Side-chain swaps in a nanobody against a DUF2470 protein

The target is a DUF2470 domain-containing protein from Actinomycetes.

Target sequence: MPFDDATCDAVLAHMNDGHRDDSLRIVQAHGHPGATEAEMTGLDEHGGTWHVTEGTAEATLRVGWPDAPVTERAGLRAAVVALHDEAVRRLEAPQDHR

Starting nanobody, numbered sequentially rather than by an antibody scheme: QVQLQESGGGLVQAGGSLRLSCAASGSVSSIITMGWYRQAPGKEREFVAAIYVNFPPLYRDSVKGRFTISRDNAKNTVYLQMNSLKPEDTAVYYCAAFDERGGEINLYWGQGTQVTVSS

Here is the predicted structure of the unmutated complex.
């Protein structure tokens, strides 16, 4: 683990305490359009991990950071924000991929 | 790249039925999820139904029991059978597809098909 446990716990707590909608958008944009809950459960320098609830089904989703690897704590928050901003764009804008 | 073409929209009276189709073309072998969203004037686009490789189909609560999503893998086509239609179902219906390539998941949209349910 390239980040200490306190850093990881702080990011996970921040996301799960006040930004569950951000996590939901990320998982919805990454193949789980029917997801109703998403909890961030892990992270490292290459990406984040979410537990996804989708009806009665549950899944684990791993999404890479846009500019991996991320080696600084300040970069982790920016990386999550970037994933969320991209997820919102994907879900609201037709023809985002070419 | 994946291209999606919706069809089957139109005008129908309340209580009626419509069947929407979404044909996928291009690089279709990596599609893992397809589904339908809808958007009424002045409202946000909302999830309607999805069909998955690994999960049972899922539906928005307000359409459960009235709408059925299905897939014909030979034609790379997804259908939305809409029964017992209500004026509240009036919207542009958009097909969506997710593919997974090289560990990345991408989202593609169709152009939309109008559904209008008159009272």
């Amino acid at each position: 683990m390239p980040f200490d446990d306190a850093t990881c716990d702080a990011v996970l707590a921040h996301m799960n305490d006040g930004h569950r909608d951000d996590s939901l958008r990320i998982v919805q944009a990454h193949g789980h359009p029917g997801a109703t809950e998403a909890e961030m459960t892990g992270l490292d320098e290459h990406g984040g991990t979410w537990h996804v609830t989708e009806g009665t089904a549950e899944a684990t989703l791993r999404v890479g950071w846009p500019d991996a690897p991320v080696t600084e704590r300040a970069g982790l928050r920016a990386a999550v924000v970037a994933l969320h901003d991209e997820a919102v764009r994907r879900l609201e804008a037709p023809q985002d991929h070419r | 790249q994946v291209q999606l073409q919706e069809s089957g929209g139109g005008l129908v009276q309340a209580g009626g039925s419509l069947r929407l189709s979404c044909a996928a073309s291009g690089s279709v072998s990596s599609i893992i999820t397809m589904g339908w969203y809808r958007q009424a004037p002045g409202k946000e686009r909302e999830f309607v139904a999805a069909i998955y490789v690994n999960f049972p189909p899922l539906y928005r609560d307000s359409v459960k029991g009235r709408f059925t999503i299905s897939r014909d893998n030979a034609k790379n086509t997804v259908y939305l059978q809409m029964n017992s239609l209500k004026p509240e179902d009036t919207a542009v219906y958009y097909c969506a597809a997710f593919d997974e390539r090289g560990g990345e998941i991408n989202l593609y949209w169709g152009q939309g098909t109008q559904v209008t349910v008159s009272s």

All structures and effects described here come from a structure prediction model, not from measurement, so real binding may differ.

Q: Round 1 makes two swaps in the starting nanobody, L58T in CDR2 and I105V in CDR3. What do the smaller side chains do?

A: Predicted affinity increases greatly. L58 lay against target residues G34, E54 and G55, whereas the shorter, more polar threonine meets only E54. V105 does what isoleucine did, resting on the target's H30 and hydrogen bonding through its backbone to R90. These contacts do not explain the gain, and neither swap can take the credit alone. Both are carried forward in the template, the best design so far, on which each new round is built and judged.

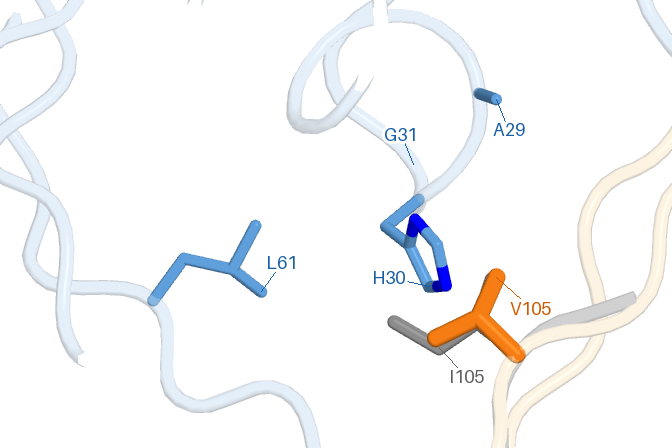
I105V, with the old side chain in gray, the new one in orange and target residues A29, H30, G31 and L61 in blue. Dashes in these pictures mark polar contacts in a single prediction; the text goes by what most predictions agree on, which may be fewer bonds.

Q: What happens with L107D, in CDR3?

A: The modelled interaction gets much weaker. Leucine lay against the target's R90 and L91, and with aspartate the nanobody can no longer be placed reliably. An acid near an arginine may sound attractive, but arginine's long stem and a neighboring leucine offer a greasy surface, which probably suits a hydrophobic partner better. The template keeps L107.

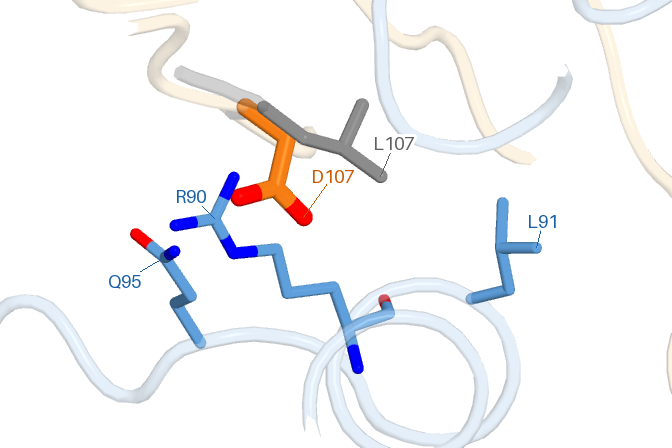
L107D laid onto the template's pose, beside target residues R90, L91 and Q95.

Q: How does aspartate fare two positions earlier, as V105D?

A: This swap is expected to reduce affinity sharply. Aspartate retains valine's contact with the target's H30 and the backbone hydrogen bond to R90, and it adds a hydrogen bond to H30 and a salt bridge with R90. The binder's F55 also reaches the target's A59. The contacts alone would suggest a gain, but stripping water from the charged group may cost more than the new bonds repay. Valine stays.

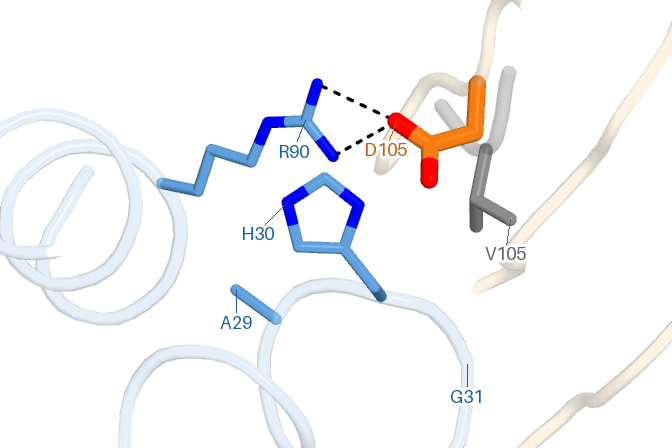
V105D with target residues A29, H30, G31 and R90.

Q: F98H exchanges one ring for another in CDR3. What is the effect?

A: Predicted affinity decreases steeply. Phenylalanine covered the target's A29, G31 and P33. Histidine keeps those neighbors, adds H30 and hydrogen bonds to the backbone of A29 and G31, while the binder's F55 again picks up the target's A59. A plausible reading is that this patch values a large nonpolar ring above extra polar bonds. The swap is dropped.

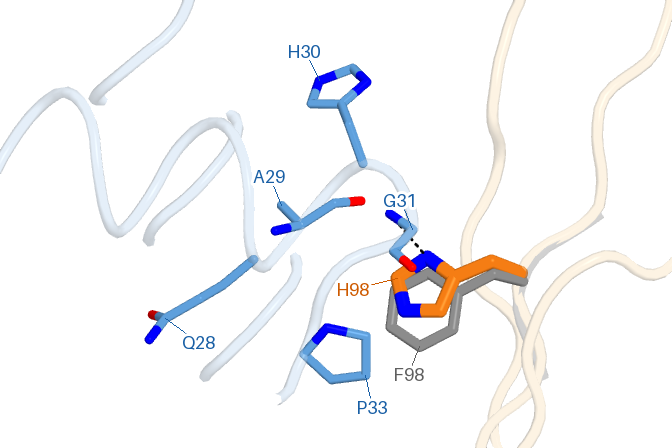
F98H among target residues Q28, A29, H30, G31 and P33.

Q: And if the same position stays hydrophobic, with F98I?

A: The modelled interaction becomes far weaker. The ring's contacts with target residues A29, G31 and P33 give way to a complex too uncertain to interpret. Taken with the histidine result, this suggests that neither a ring nor greasiness is enough alone, and that phenylalanine fits by offering a broad, flat, nonpolar face. F98 remains.

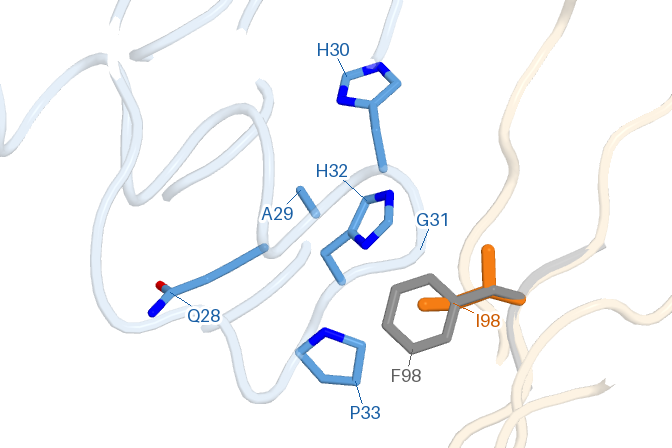
F98I superimposed on the template's pose, with the target stretch from Q28 to P33.

Q: Round 6 combines Y52N in CDR2 with F98V. How does the pair do?

A: A large decrease in predicted affinity follows, and the template is unchanged. Y52 had rested against the target's P33 and E54, hydrogen bonding to E54 and to the backbone of G34, while F98 also met P33. The variant has no dependable binding position. Removing both aromatic rings from around that proline is a likely cause, although the share of each swap is unknown.

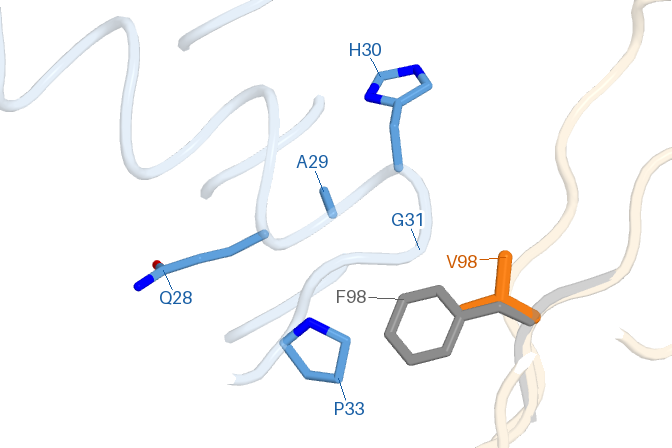
F98V placed on the template's pose, near target residues A29, H30, G31 and P33.

Q: What if two CDR3 neighbors trade side chains, through L107Y and Y108L?

A: The trade is expected to reduce affinity greatly. In the template, L107 contacts the target's R90 and L91, and Y108 contacts the target's H97. With the order reversed, the model cannot settle on a complex. The loop's composition is the same, so the placement of each shape appears to matter. Neither swap is kept.

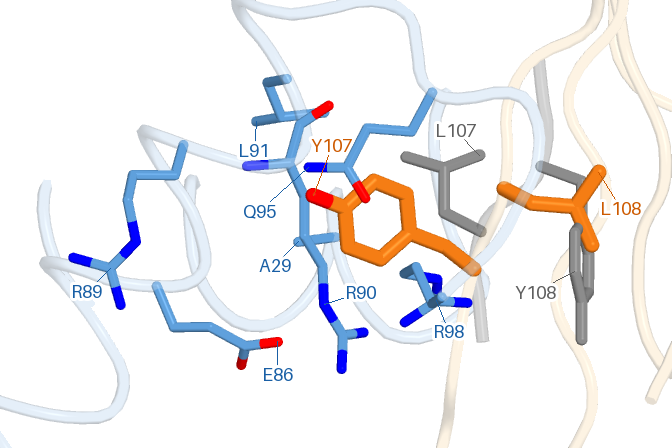
L107Y and Y108L with target residues including R89, R90, L91 and Q95.

Q: Round 8 puts leucine into CDR1 and CDR3, as T33L and V105L. What comes of it?

A: The modelled interaction gets much weaker, so both are set aside. T33 touched the target's P33 and hydrogen bonded to the backbone of G31, while V105 sat by the target's H30 and R90. No trustworthy arrangement emerges for the variant. Leucine lacks threonine's hydroxyl and adds bulk at both sites, so a lost bond or crowding could be responsible.

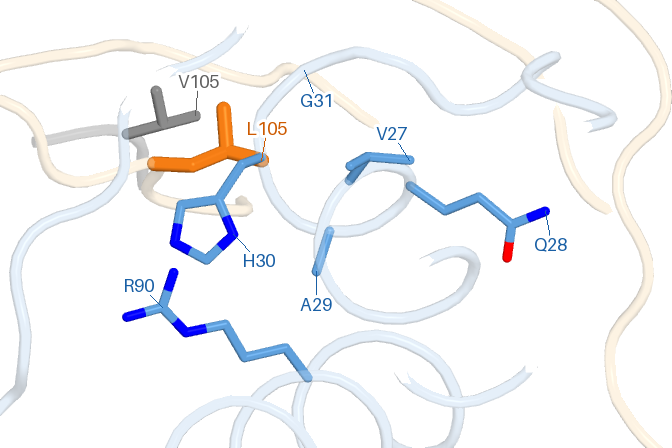
V105L overlaid on the template's pose, with target residues V27 to G31 and R90.

Q: What does trimming a CDR2 ring to a methyl group do, in F55A?

A: It is expected to enhance affinity. Phenylalanine leaned on the target's H32, E54 and A57, whereas alanine only grazes A57. Lost contact does not itself explain an improvement, but perhaps the bulky ring was an awkward neighbor for charged E54, or its removal lets CDR2 settle more comfortably. A55 joins T58 and V105 in the template.

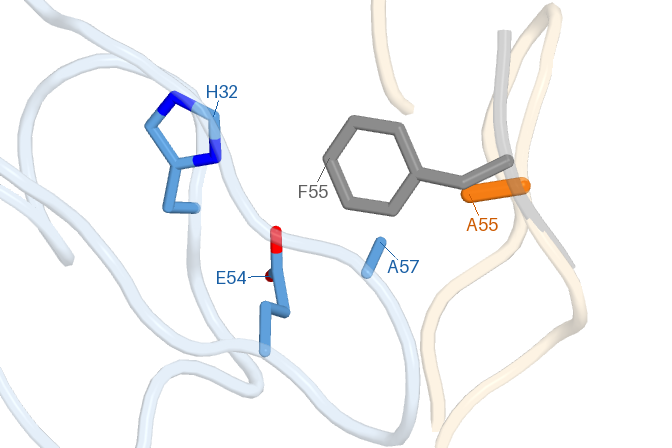
F55A beside target residues H32, E54 and A57.

Q: How does the design respond to N106Y, in CDR3?

A: Predicted affinity is essentially unchanged. Asparagine only brushed the target's R90, and tyrosine finds no consistent partner on the target. Although it lies between the binder's V105 and L107, both at the interface, this side chain seems to contribute little. The template retains N106.

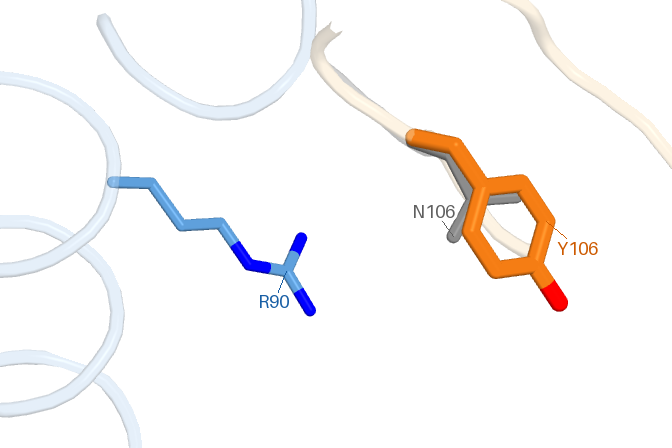
N106Y shown with target residue R90.

Q: Round 11 changes adjacent CDR1 residues with I32L and T33N. Where does that lead?

A: To a much weaker modelled interaction. I32 made only glancing contact with the target's G31, while T33 bonded to that glycine's backbone and lay against the target's P33. The new contacts cannot be read because the placement is uncertain. Asparagine can form hydrogen bonds, but it may lack the geometry needed here, and I32L could also disturb the loop. Neither goes forward.

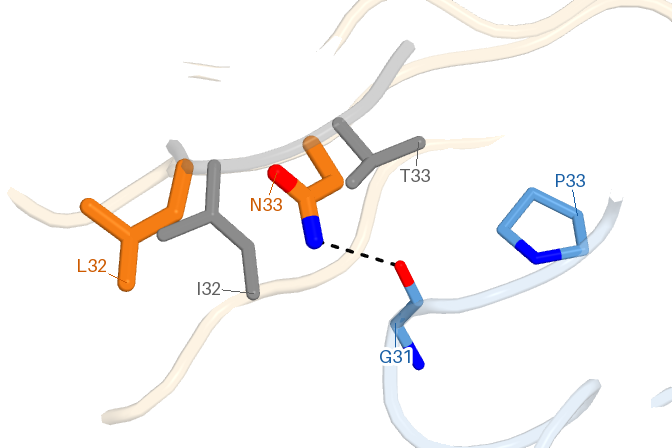
I32L and T33N near target residues G31 and P33.

Q: What about Y52T together with L107D?

A: Predicted affinity decreases heavily, and the template stands. The swaps remove the tyrosine that engaged the target's P33, G34 and E54 and the leucine that met its R90 and L91, leaving no convincing docked structure. L107D was already very damaging alone in an earlier template, so this round says little about threonine at position 52.

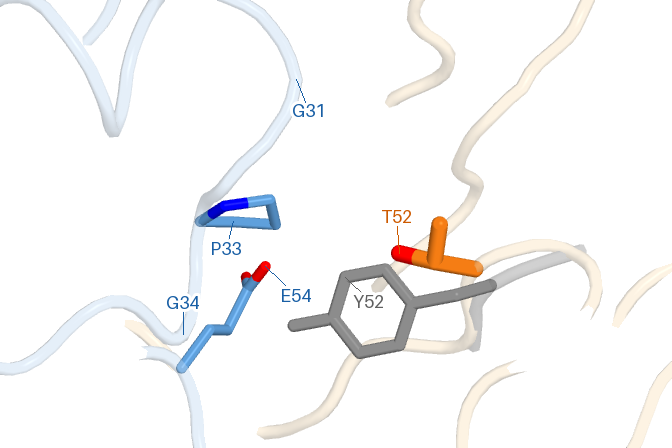
Y52T mapped onto the template's pose, with target residues G31, P33, G34 and E54.

Q: T58I replaces a small polar side chain in CDR2 with a larger nonpolar one. Which way does it go?

A: The modelled interaction gets weaker. Isoleucine keeps threonine's contact with the target's E54 and regains the contact with G34 that the starting leucine had. Because this swap comes alone, it is direct evidence that position 58 matters. A compact side chain with a hydroxyl may suit the edge of the acidic E54 better than a hydrocarbon does. T58 is retained.

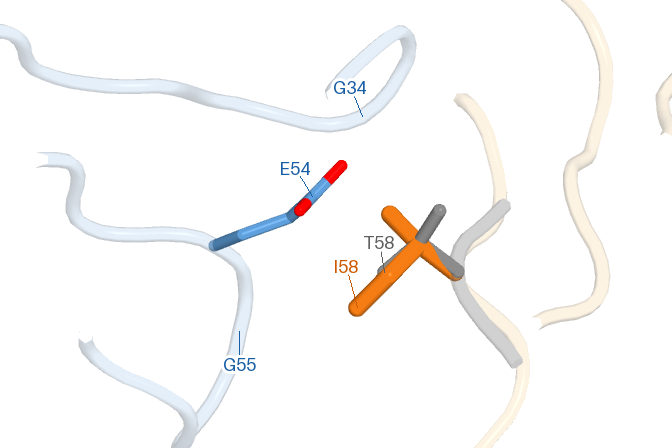
T58I next to target residues G34, E54 and G55.

Q: What follows from shrinking that residue with T58S while restoring the starting isoleucine with V105I?

A: Together they are expected to reduce affinity by a wide margin. Serine only skims the target's G34 and E54, giving up threonine's firmer contact with E54. I105 has the same partners as valine, the target's H30 and R90. Elsewhere, the binder's T33 and F98 gain packing against the target's G31 and H30, respectively. Serine may be too small, isoleucine too large, or both, and the pair is discarded.

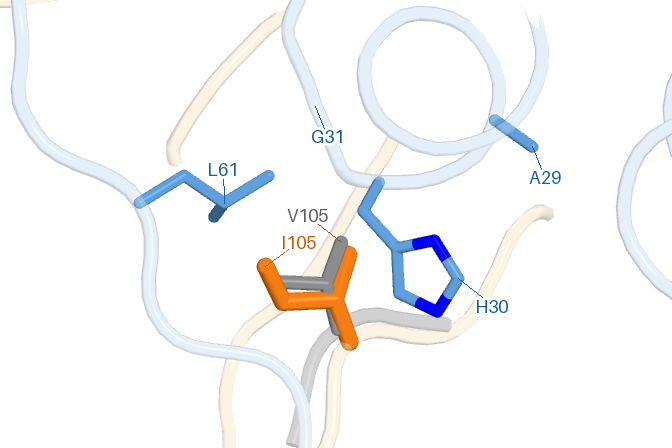
V105I with target residues A29, H30, G31 and L61.

Q: Round 15 installs the largest side chain in CDR2, with A50W. What is the result?

A: Predicted affinity decreases greatly. Alanine's methyl group sat directly against the target's P33, and the tryptophan variant yields no reliable complex. The binder's T33, Y37, F47, Y52 and F98 already surround that proline, so there is probably no room for a double ring. Alanine stays in place.

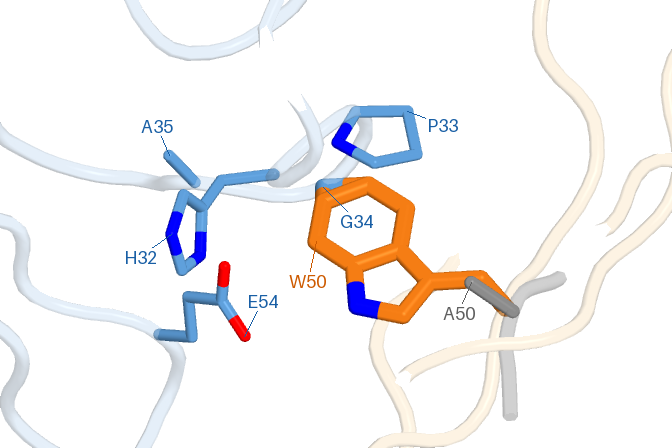
A50W among target residues H32, P33, G34, A35 and E54.

Q: How do T33S and Y52L perform together?

A: The modelled interaction is far weaker. Serine preserves the hydrogen bond to the target's G31 backbone but loses threonine's contact with P33. Leucine still touches the target's E54, yet it loses tyrosine's contact with P33 and its hydrogen bonds to G34 and E54. Both swaps uncover the proline, which may explain the loss along with the missing bonds. Neither is adopted.

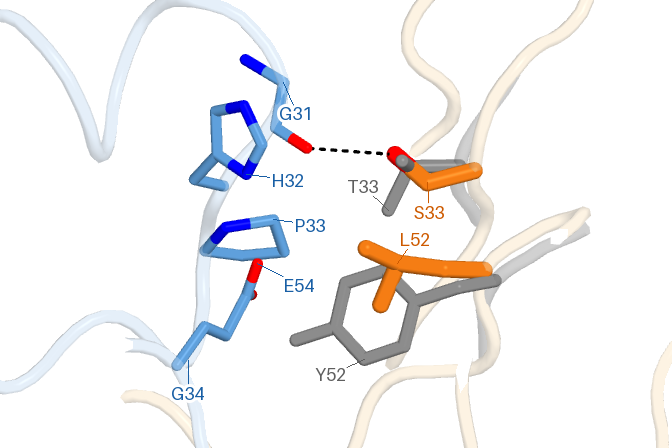
T33S and Y52L with target residues G31 to G34 and E54.

Q: Y52F removes a hydroxyl and L107T introduces one. What does this combination do?

A: It is expected to reduce affinity severely, and the template holds. The model offers no firm placement for the variant. Phenylalanine cannot make side-chain hydrogen bonds to the target's G34 or E54, and threonine offers less nonpolar surface than leucine to the target's R90 and L91. Either change could account for the outcome.

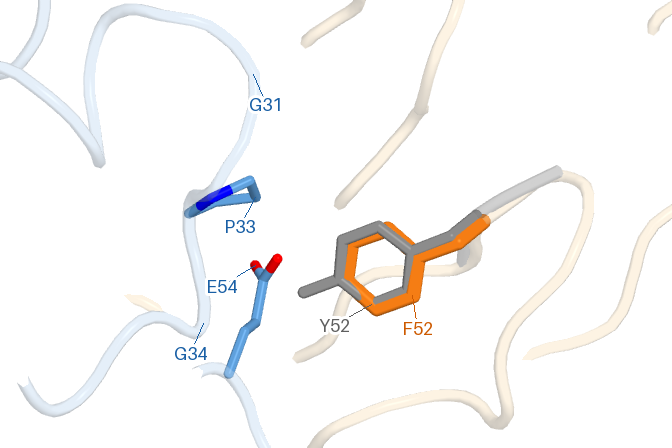
Y52F set onto the template's pose, beside target residues G31, P33, G34 and E54.

The best design in the series is the template from round 9, carrying F55A, L58T and I105V. Its predicted affinity is far higher than that of the starting nanobody, and its interface is modelled with moderate confidence.

Final sequence: QVQLQESGGGLVQAGGSLRLSCAASGSVSSIITMGWYRQAPGKEREFVAAIYVNAPPTYRDSVKGRFTISRDNAKNTVYLQMNSLKPEDTAVYYCAAFDERGGEVNLYWGQGTQVTVSS

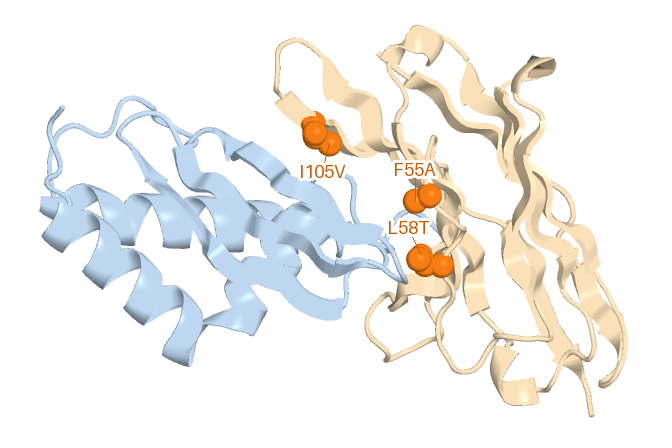
The whole final complex, with the target in pale blue, the binder in pale orange and the side chains changed by F55A, L58T and I105V as orange spheres.

So what does this target want from a binder? The predictions favor a snug enclosure around its P33, built from the binder's T33, Y37, F47, A50, Y52 and F98. Single swaps support a flat, nonpolar ring at position 98 and a small residue at 50. Threonine at 33 and tyrosine at 52 combine packing with hydrogen bonds to the target's backbone, and both look worth keeping, though they were only changed alongside other residues.

Around the target's H30, R90 and L91, the predictions favor nonpolar side chains on the binder, with valine at 105 and leucine at 107. The binder's W109 also contacts L91 and bonds to the backbone of R90. Like the other framework residues it is untested, as is the binder's E44, which sits close to the like-charged E92 of the target. Near the target's E54 and A57, compact binder residues do best, namely alanine at 55 and threonine at 58.

The changes to avoid, by these predictions, are aspartate at 105 or 107, great bulk at 50, a larger hydrocarbon at 58 and loss of the nonpolar ring at 98. Added contacts are a poor guide on this surface: V105D and F98H gain hydrogen bonds while predicted affinity decreases, and F55A gives up contact while predicted affinity increases.